Interviewer: This site on a DUF2147 domain-containing protein from Sneathiella mixes greasy side chains with charged ones, so a nanobody has to cover nonpolar surface without stranding charges away from water.

The target is: MRMMAIAAFTLLMMTGTALADKWTGLYQNVDHLDGAIGTLSVVKLEDGSYRIVVTTDALNHCPGGGPGIVTATGREEGDRLIRENVKYKCGDGPFQEGKGGAYMLDTNGVLSTETIFGHTVYFHRVHP

The starting nanobody is: QVQLVESGGGSVQAGGSLRLSCAASGSISEVNIYGWFRQAPGKEREGVAALRRRDGITYYADSVKGRFTVSLDNAKNTVYLQMNSLKPEDTALYYCAATPLPHFFYLDDVDDFYWGQGTQVTVSA

In silico complex, binder last:
């Protein structure tokens, strides 16, 4: 009966490679200046680039600054993840051309980006 | 169409004070956020302070917190930057900026702003 607990140990050995990439994850922000809520998804692709998706209730370029979705490709450059091919949509509308940006990641796994006023927006991992 | 005209720049010694003014005109009813930026020679333009018109919420860069105050006189459509305890590193060309965008979140594109011509601030040691 106590031997059944040891079998679960073997399953853990097979998951090590799935956790190698430092950028991949789901992150959340609640901005203390605006109260805006954003969720950021980052997934590493087979070609070494990243798929980035942001959902937010407060997208500036949407009507009234309302809800929207941003999609991008991420390219690792030094200690940054550079956003490329940025698109956004508002509601059920079409995707439109967006602008770039970059993220940084600290040693605690907190992702950040900076506005042109120097306000830092922090995204904390949503675990699991 | 928003026009912004800065004034109040000049030369002061370290520890001194200056007050910058920015007179806004044109389609100013559409403006949601006013900001102050600065650019020193050979450096990138950086944000200094911002004010959201509808609720008066302000933001300051860490380098100026406690020394600089942004304010708005709605009757005069004039934005101010009170700069106290000035340091030589505050030397820069200061720009007023305005945007119709409503949120500080994702405010990361200079092309979303109207810009003034700038006013020079020089702080000697």
């Amino acid at each position: 009966m106590r031997m059944m607990a040891i079998a679960a140990f073997t399953l853990l050995m097979m998951t090590g490679t799935a956790l190698a990439d430092k950028w991949t994850g789901l992150y959340q922000n609640v901005d203390h200046l605006d109260g805006a809520i954003g969720t950021l998804s980052v997934v590493k692709l087979e070609d070494g680039s990243y798929r980035i998706v942001v959902t937010t209730d407060a997208l500036n370029h949407c009507p009234g600054g309302g809800p929207g979705i941003v999609t991008a490709t991420g390219r690792e450059e030094g200690d940054r993840l550079i956003r490329e091919n940025v698109k956004y949509k508002c509601g059920d509308g079409p995707f439109q051309e967006g602008k770039g940006g970059a993220y940084m990641l600290d040693t605690n796994g907190v992702l950040s980006t900076e506005t042109i006023f120097g306000h830092t927006v922090y995204f904390h991992r949503v675990h699991p | 169409q928003v026009q912004l005209v800065e004034s109040g720049g000049g030369s002061v010694q370290a520890g001194g004070s200056l007050r910058l003014s920015c007179a806004a005109s044109g389609s100013i009813s559409e403006v949601n956020i006013y900001g102050w930026f600065r650019q020193a020679p050979g450096k990138e333009r950086e944000g200094v302070a911002a004010l959201r018109r509808r609720d008066g919420i302000t933001y300051y860069a860490d380098s100026v917190k406690g020394r600089f105050t942004v304010s708005l006189d709605n009757a005069k459509n004039t934005v101010y930057l009170q700069m106290n305890s000035l340091k030589p590193e505050d030397t820069a060309l200061y720009y007023c900026a305005a945007t119709p965008l409503p949120h500080f979140f994702y405010l990361d594109d200079v092309d979303d702003f109207y810009w003034g011509q700038g006013t020079q601030v020089t702080v000697s040691a």

How is a mutation judged?

Designer: Structures and outcomes alike come from computational prediction, with no assay behind them. Each trial mutates the binder and is compared with the baseline, the best design so far. Numbering is sequential along each chain, not an antibody scheme.

Interviewer: Does Leu107 to Ala, in CDR3, raise, lower or preserve binding?

Designer: It lowers predicted binding. Leu107 rests against target Phe117 and makes a backbone hydrogen bond with target Ile116. The alanine variant has no reliable pose, so lost nonpolar bulk is only a likely cause.

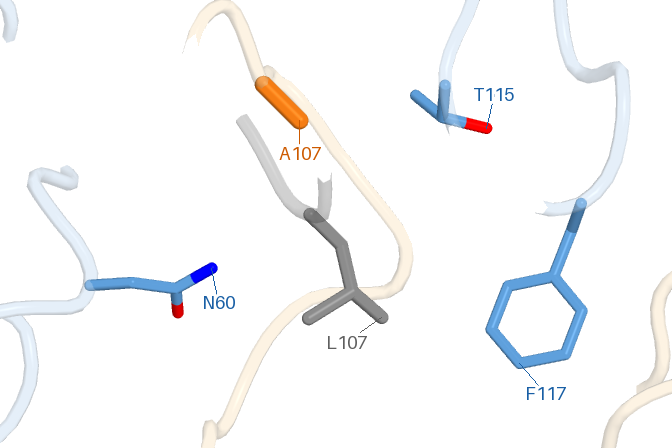
Leu107 to Ala overlaid on the earlier pose, with the old side chain gray, the new one orange, and target Asn60, Thr115 and Phe117 blue. Only one of the repeated predictions is pictured each time, with dashes for its possible hydrogen bonds; only those that persist from model to model count as bonds in the text.

Interviewer: After Ala50 to Leu, in CDR2, how does the binder compare with the baseline?

Designer: It is predicted to bind worse. Both residues touch target Phe117, but with leucine the binder shifts, and its Phe37 loses target Ile116. The larger side chain probably crowds a close fit.

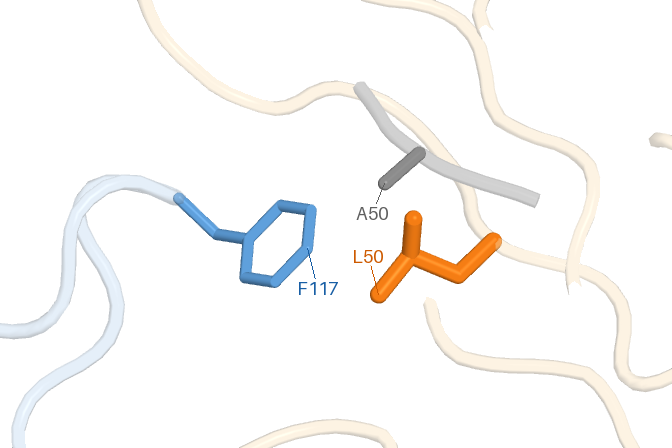
Ala50 to Leu, beside target Phe117.

Interviewer: Does Phe104 to Asn, in CDR3, leave affinity intact?

Designer: No, predicted affinity drops sharply. Phe104 lies against target Leu33 while its backbone bonds to target Asp34. A small amide may be unable to replace that ring, though the variant cannot be placed with confidence.

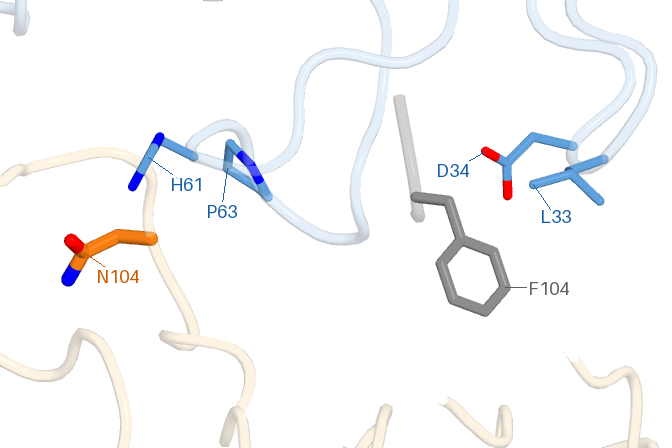
Phe104 to Asn overlaid on the earlier pose, with target Leu33 and Asp34.

Interviewer: Is binding impaired by Ala50 to Arg?

Designer: Yes, severely, in the prediction. Alanine sits against target Phe117, whereas arginine yields no dependable pose. Together with the leucine result, that suggests little spare room, with charge perhaps an added cost.

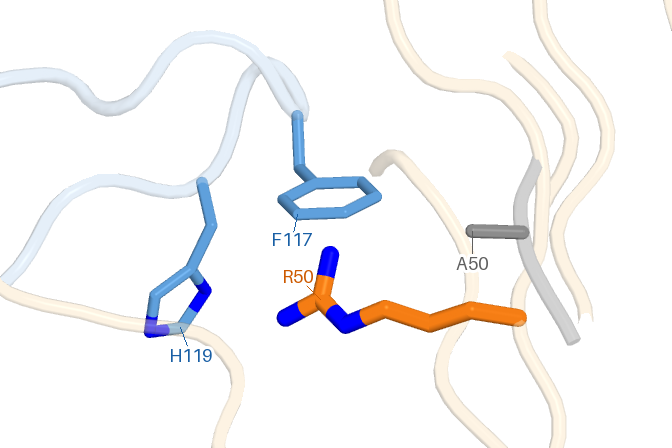
Ala50 to Arg, with target Phe117 and His119.

Interviewer: Does Phe113 to Leu, in CDR3, make a better binder?

Designer: No, a far worse one is predicted. Phe113 contacts both Ile116 and Phe117 of the target. The new pose is uncertain, but since leucine is also greasy, the ring's size or shape seems to matter.

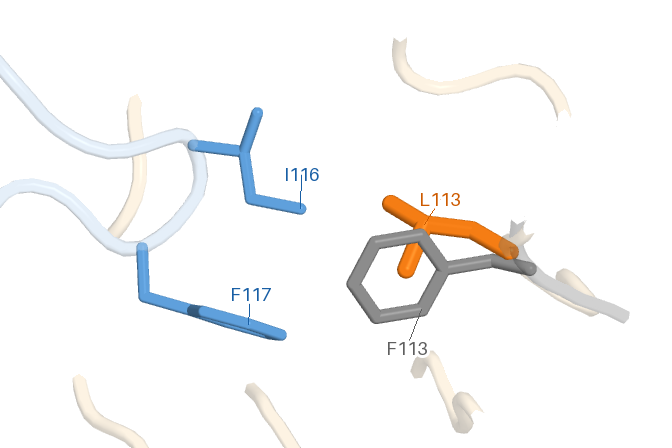
Phe113 to Leu, with target Ile116 and Phe117.

Interviewer: Which way does Phe113 to Arg move binding?

Designer: It greatly lowers computed binding. Again no trustworthy pose emerges. A flexible, charged chain is presumably a poor substitute for a ring against those two nonpolar target residues.

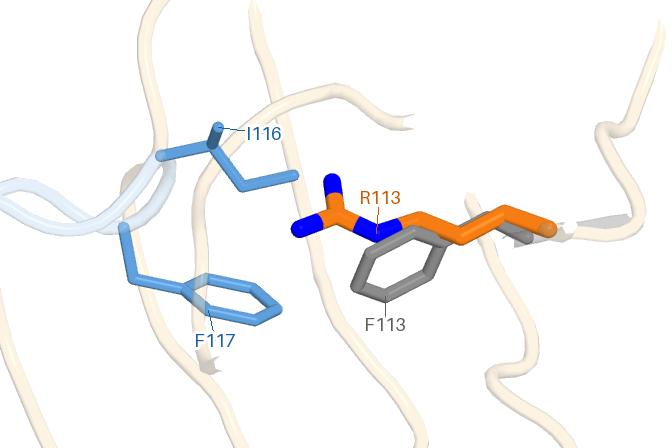
Phe113 to Arg overlaid on the earlier pose, with target Ile116 and Phe117.

Interviewer: How does Tyr59 to Arg, in CDR2, compare with the baseline?

Designer: It binds better in the prediction and becomes the baseline. Tyrosine touches target Leu33 and Phe117 through His119. Arginine keeps His119 and forms a salt bridge with target Asp34. The pose also shifts, bringing binder Ile33 onto target Phe117, so the gain may reflect both charge pairing and repositioning.

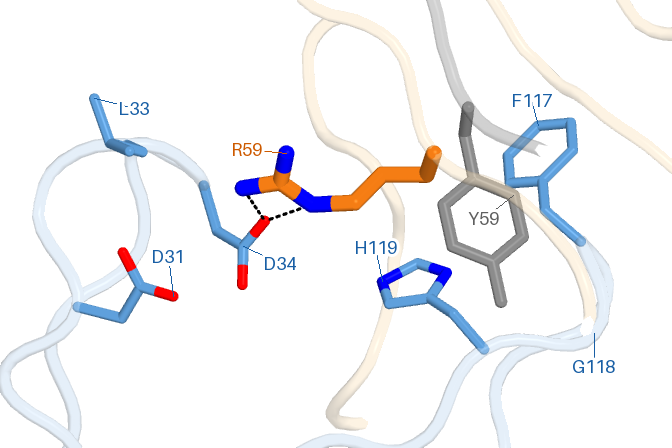
Tyr59 to Arg, with target Asp31, Leu33, Asp34 and His119.

Interviewer: Is affinity intact after Tyr106 to Gln, in CDR3?

Designer: Yes, expected affinity is about the same, and the baseline stays. Tyrosine only grazes target Thr115, and glutamine only brushes target Thr56, so the ring apparently contributes little in this pose.

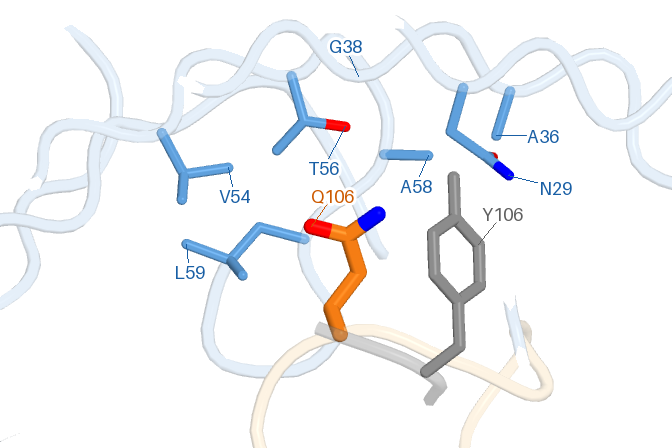
Tyr106 to Gln, with target Val54, Thr56 and Leu59.

Interviewer: Does Tyr106 to Asn impair binding?

Designer: Yes, modelled binding is impaired. Asparagine gains a hydrogen bond to the backbone of target Ala58 and touches target Leu59, but binder Leu107 loses target Val54, Thr56 and Arg83. Since glutamine is tolerated, the shorter amide may be tugging the loop out of place.

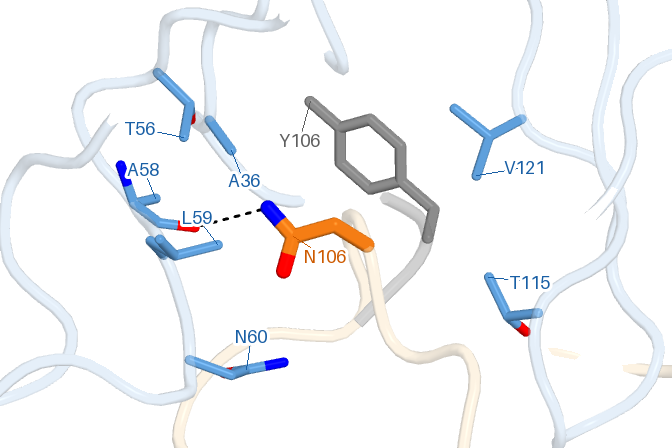
Tyr106 to Asn, with target Thr56, Ala58 and Leu59.

Interviewer: Is the binder any better with Val110 to Glu, in CDR3?

Designer: Yes, it is predicted to be, and the mutation is carried forward. Valine touches target His61, while glutamate lies against target Ile116. Binder Phe105 gains target Thr113 and Thr115, although binder Arg59 loses its salt bridge. Glutamate forms no bridge itself, so loop rearrangement is a plausible explanation.

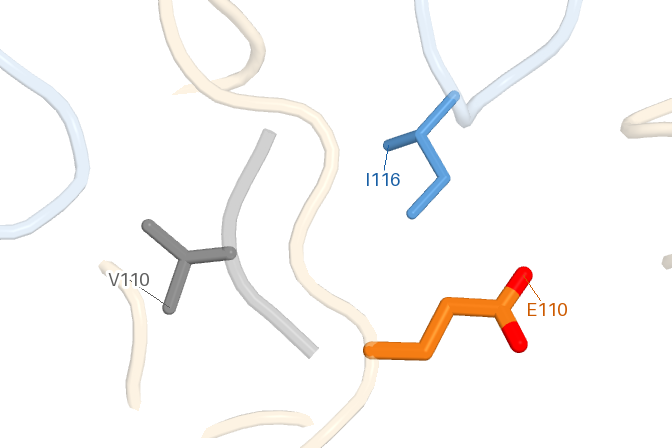
Val110 to Glu near target Ile116, with the old binder overlaid on the new pose.

Interviewer: What does Asp109 to Leu, next door, do to binding?

Designer: It lowers predicted binding steeply. Aspartate sits against target His61 and Lys99, and leucine keeps the histidine but trades the lysine for target Gly98. Binder Phe105 also loses both threonines. An acid probably suits the lysine's positive charge and helps position the loop.

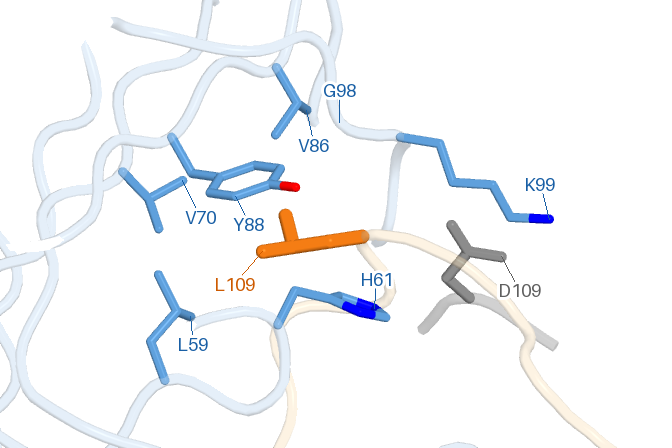
Asp109 to Leu near target His61, Gly98 and Lys99, with the old binder overlaid on the new pose.

Interviewer: Where does Asp108 to Ile, also in CDR3, stand against the baseline?

Designer: It is computed to bind better and becomes the baseline. Aspartate hydrogen bonds to the backbone of target Lys99 and Gly101. Isoleucine instead meets target Ile116 and Phe117, plausibly burying more nonpolar surface. Backbone hydrogen bonds also form from binder Gly47 to target Ile116 and from binder Tyr106 to target Asn60.

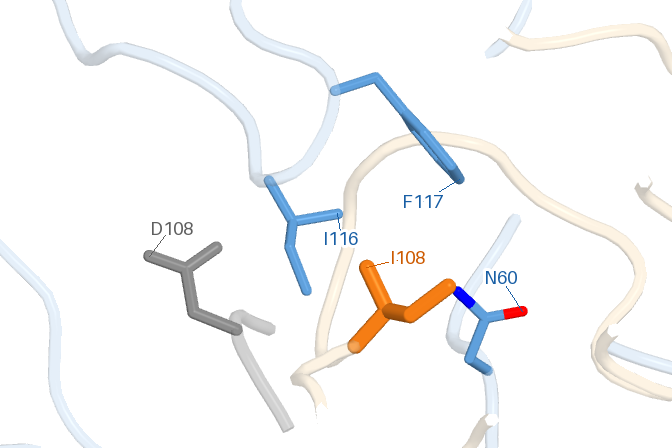
Asp108 to Ile near target Asn60, Ile116 and Phe117, with the old binder overlaid on the new pose.

Interviewer: Does Ile57 to Asn, in CDR2, leave affinity intact?

Designer: Yes, computed affinity holds, and the baseline keeps isoleucine. Its contacts with target Leu33 and Asp34 become glancing with asparagine, which suggests they carry little weight.

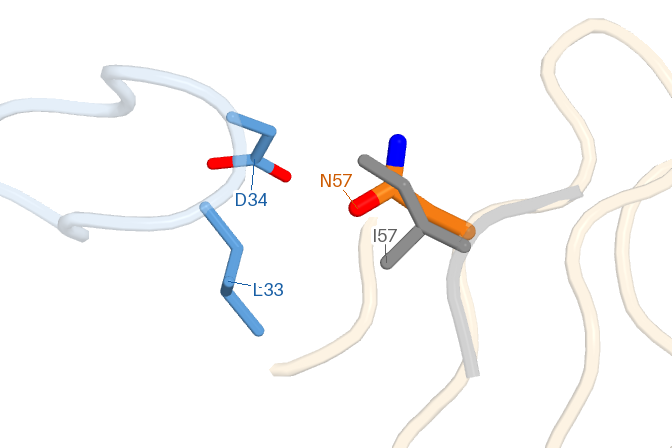
Ile57 to Asn, with target Leu33 and Asp34.

Interviewer: Is binding impaired by Ile108 to Ser?

Designer: Yes, it is predicted to weaken. Serine still touches target Ile116 and adds a hydrogen bond to target Asn60, but it gives up target Phe117, and binder Gly47 loses its backbone bond. The polar contact apparently cannot repay those losses.

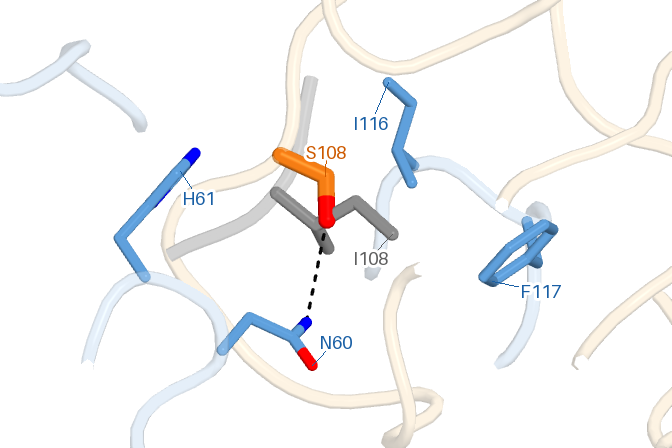
Ile108 to Ser, with target Asn60, Ile116 and Phe117.

Interviewer: Does Phe105 to Asn, in CDR3, make a better binder?

Designer: No, it is predicted to be about the same, so phenylalanine stays. The ring covers target Thr113, Thr115, Val121 and Phe123. Asparagine keeps Val121 and hydrogen bonds to target Asp31 and His119, which may offset the lost packing.

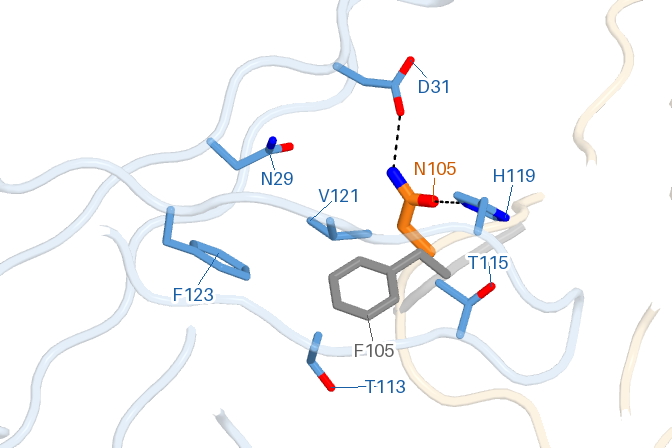
Phe105 to Asn, with target Asp31, His119, Val121 and Phe123.

Interviewer: Does Ile33 to Phe, in CDR1, raise, lower or preserve binding?

Designer: It lowers modelled binding by a wide margin. Isoleucine fits against target Phe117, which the new ring hardly reaches, and binder Arg52 loses its salt bridge with target Asp34. The bulkier shape probably disturbs the surrounding fit.

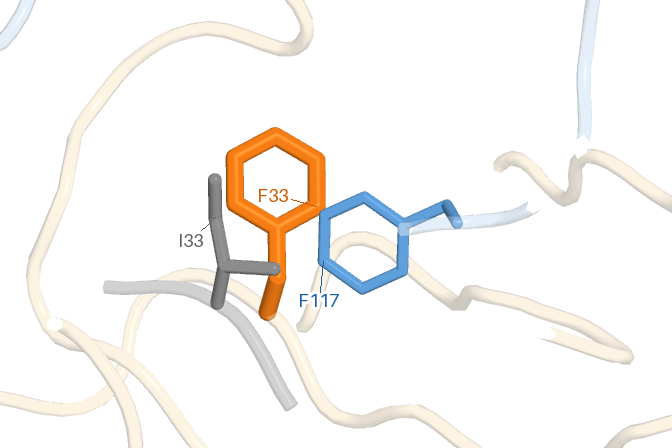
Ile33 to Phe, beside target Phe117.

Interviewer: Following Phe105 to Gln, how does the binder compare?

Designer: It is expected to bind comparably, leaving the baseline unchanged. Of the ring's partners, glutamine retains only target Val121, while its backbone bonds to target Asn60. With both amides tolerated, an aromatic seems optional here.

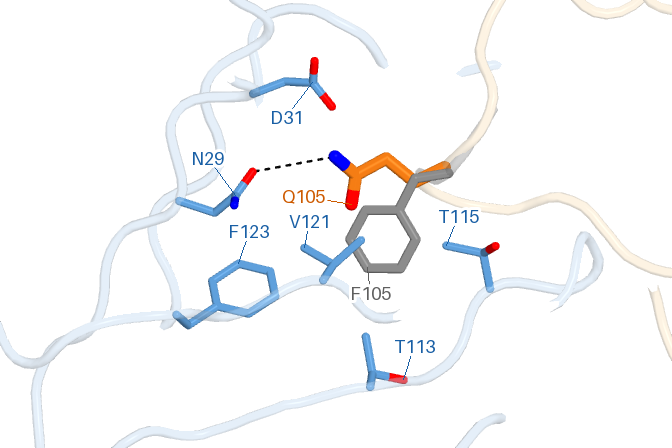
Phe105 to Gln, with target Thr113, Thr115, Val121 and Phe123.

Interviewer: Does Leu107 to Lys leave affinity intact?

Designer: No, predicted affinity falls a long way. In this baseline, leucine nestles against target Leu59, His61 and Tyr88. Lysine instead lies against target Lys99 and bonds to the backbone of target Gly100. Lost nonpolar packing would fit the alanine result too, and neighbouring positive charges may add a penalty.

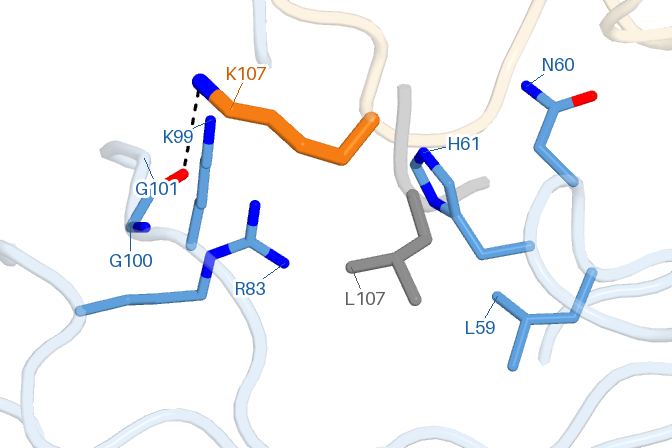
Leu107 to Lys, with target Leu59, His61, Lys99 and Gly100.

Interviewer: Which design is best overall?

Designer: The one carrying Tyr59 to Arg, Val110 to Glu and Asp108 to Ile. It is predicted to bind far better than the start, with a confidently modelled interface.

Its sequence is: QVQLVESGGGSVQAGGSLRLSCAASGSISEVNIYGWFRQAPGKEREGVAALRRRDGITRYADSVKGRFTVSLDNAKNTVYLQMNSLKPEDTALYYCAATPLPHFFYLIDEDDFYWGQGTQVTVSA

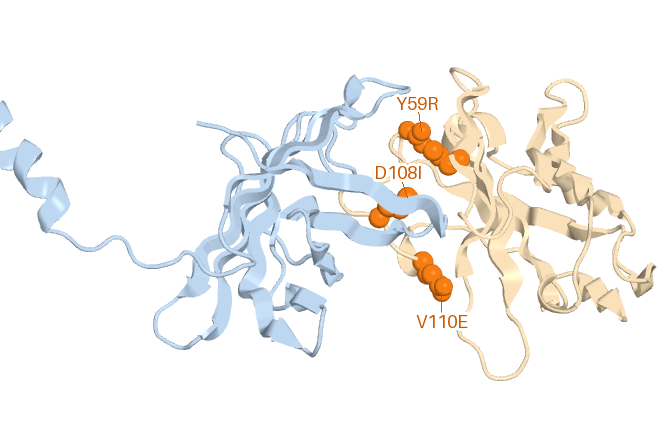
The final complex, with the target pale blue, the binder pale orange and the side chains that differ from the start as orange spheres.

Interviewer: What does this target want from a binder?

Designer: The predictions favor a close nonpolar fit around target Ile116 and Phe117, supplied by binder Phe37, Ile108 and Phe113, with a small Ala50 and a branched Ile33. They also favor leucine at binder position 107, against target Leu59, His61 and Tyr88.

Around that core, the favored design pairs charges: binder Arg52 with target Asp34, binder Arg59 now with target Asp31, and binder Asp109 and Asp111 with target Lys99. Binder Glu110 is favored too, though the final contacts do not explain why. Binder positions 57 and 105 tolerate amides.

On the binder, the predictions argue against enlarging positions 33 and 50, removing the rings at 104 and 113, shrinking or charging 107, and placing asparagine at 106, a small polar residue at 108 or leucine at 109.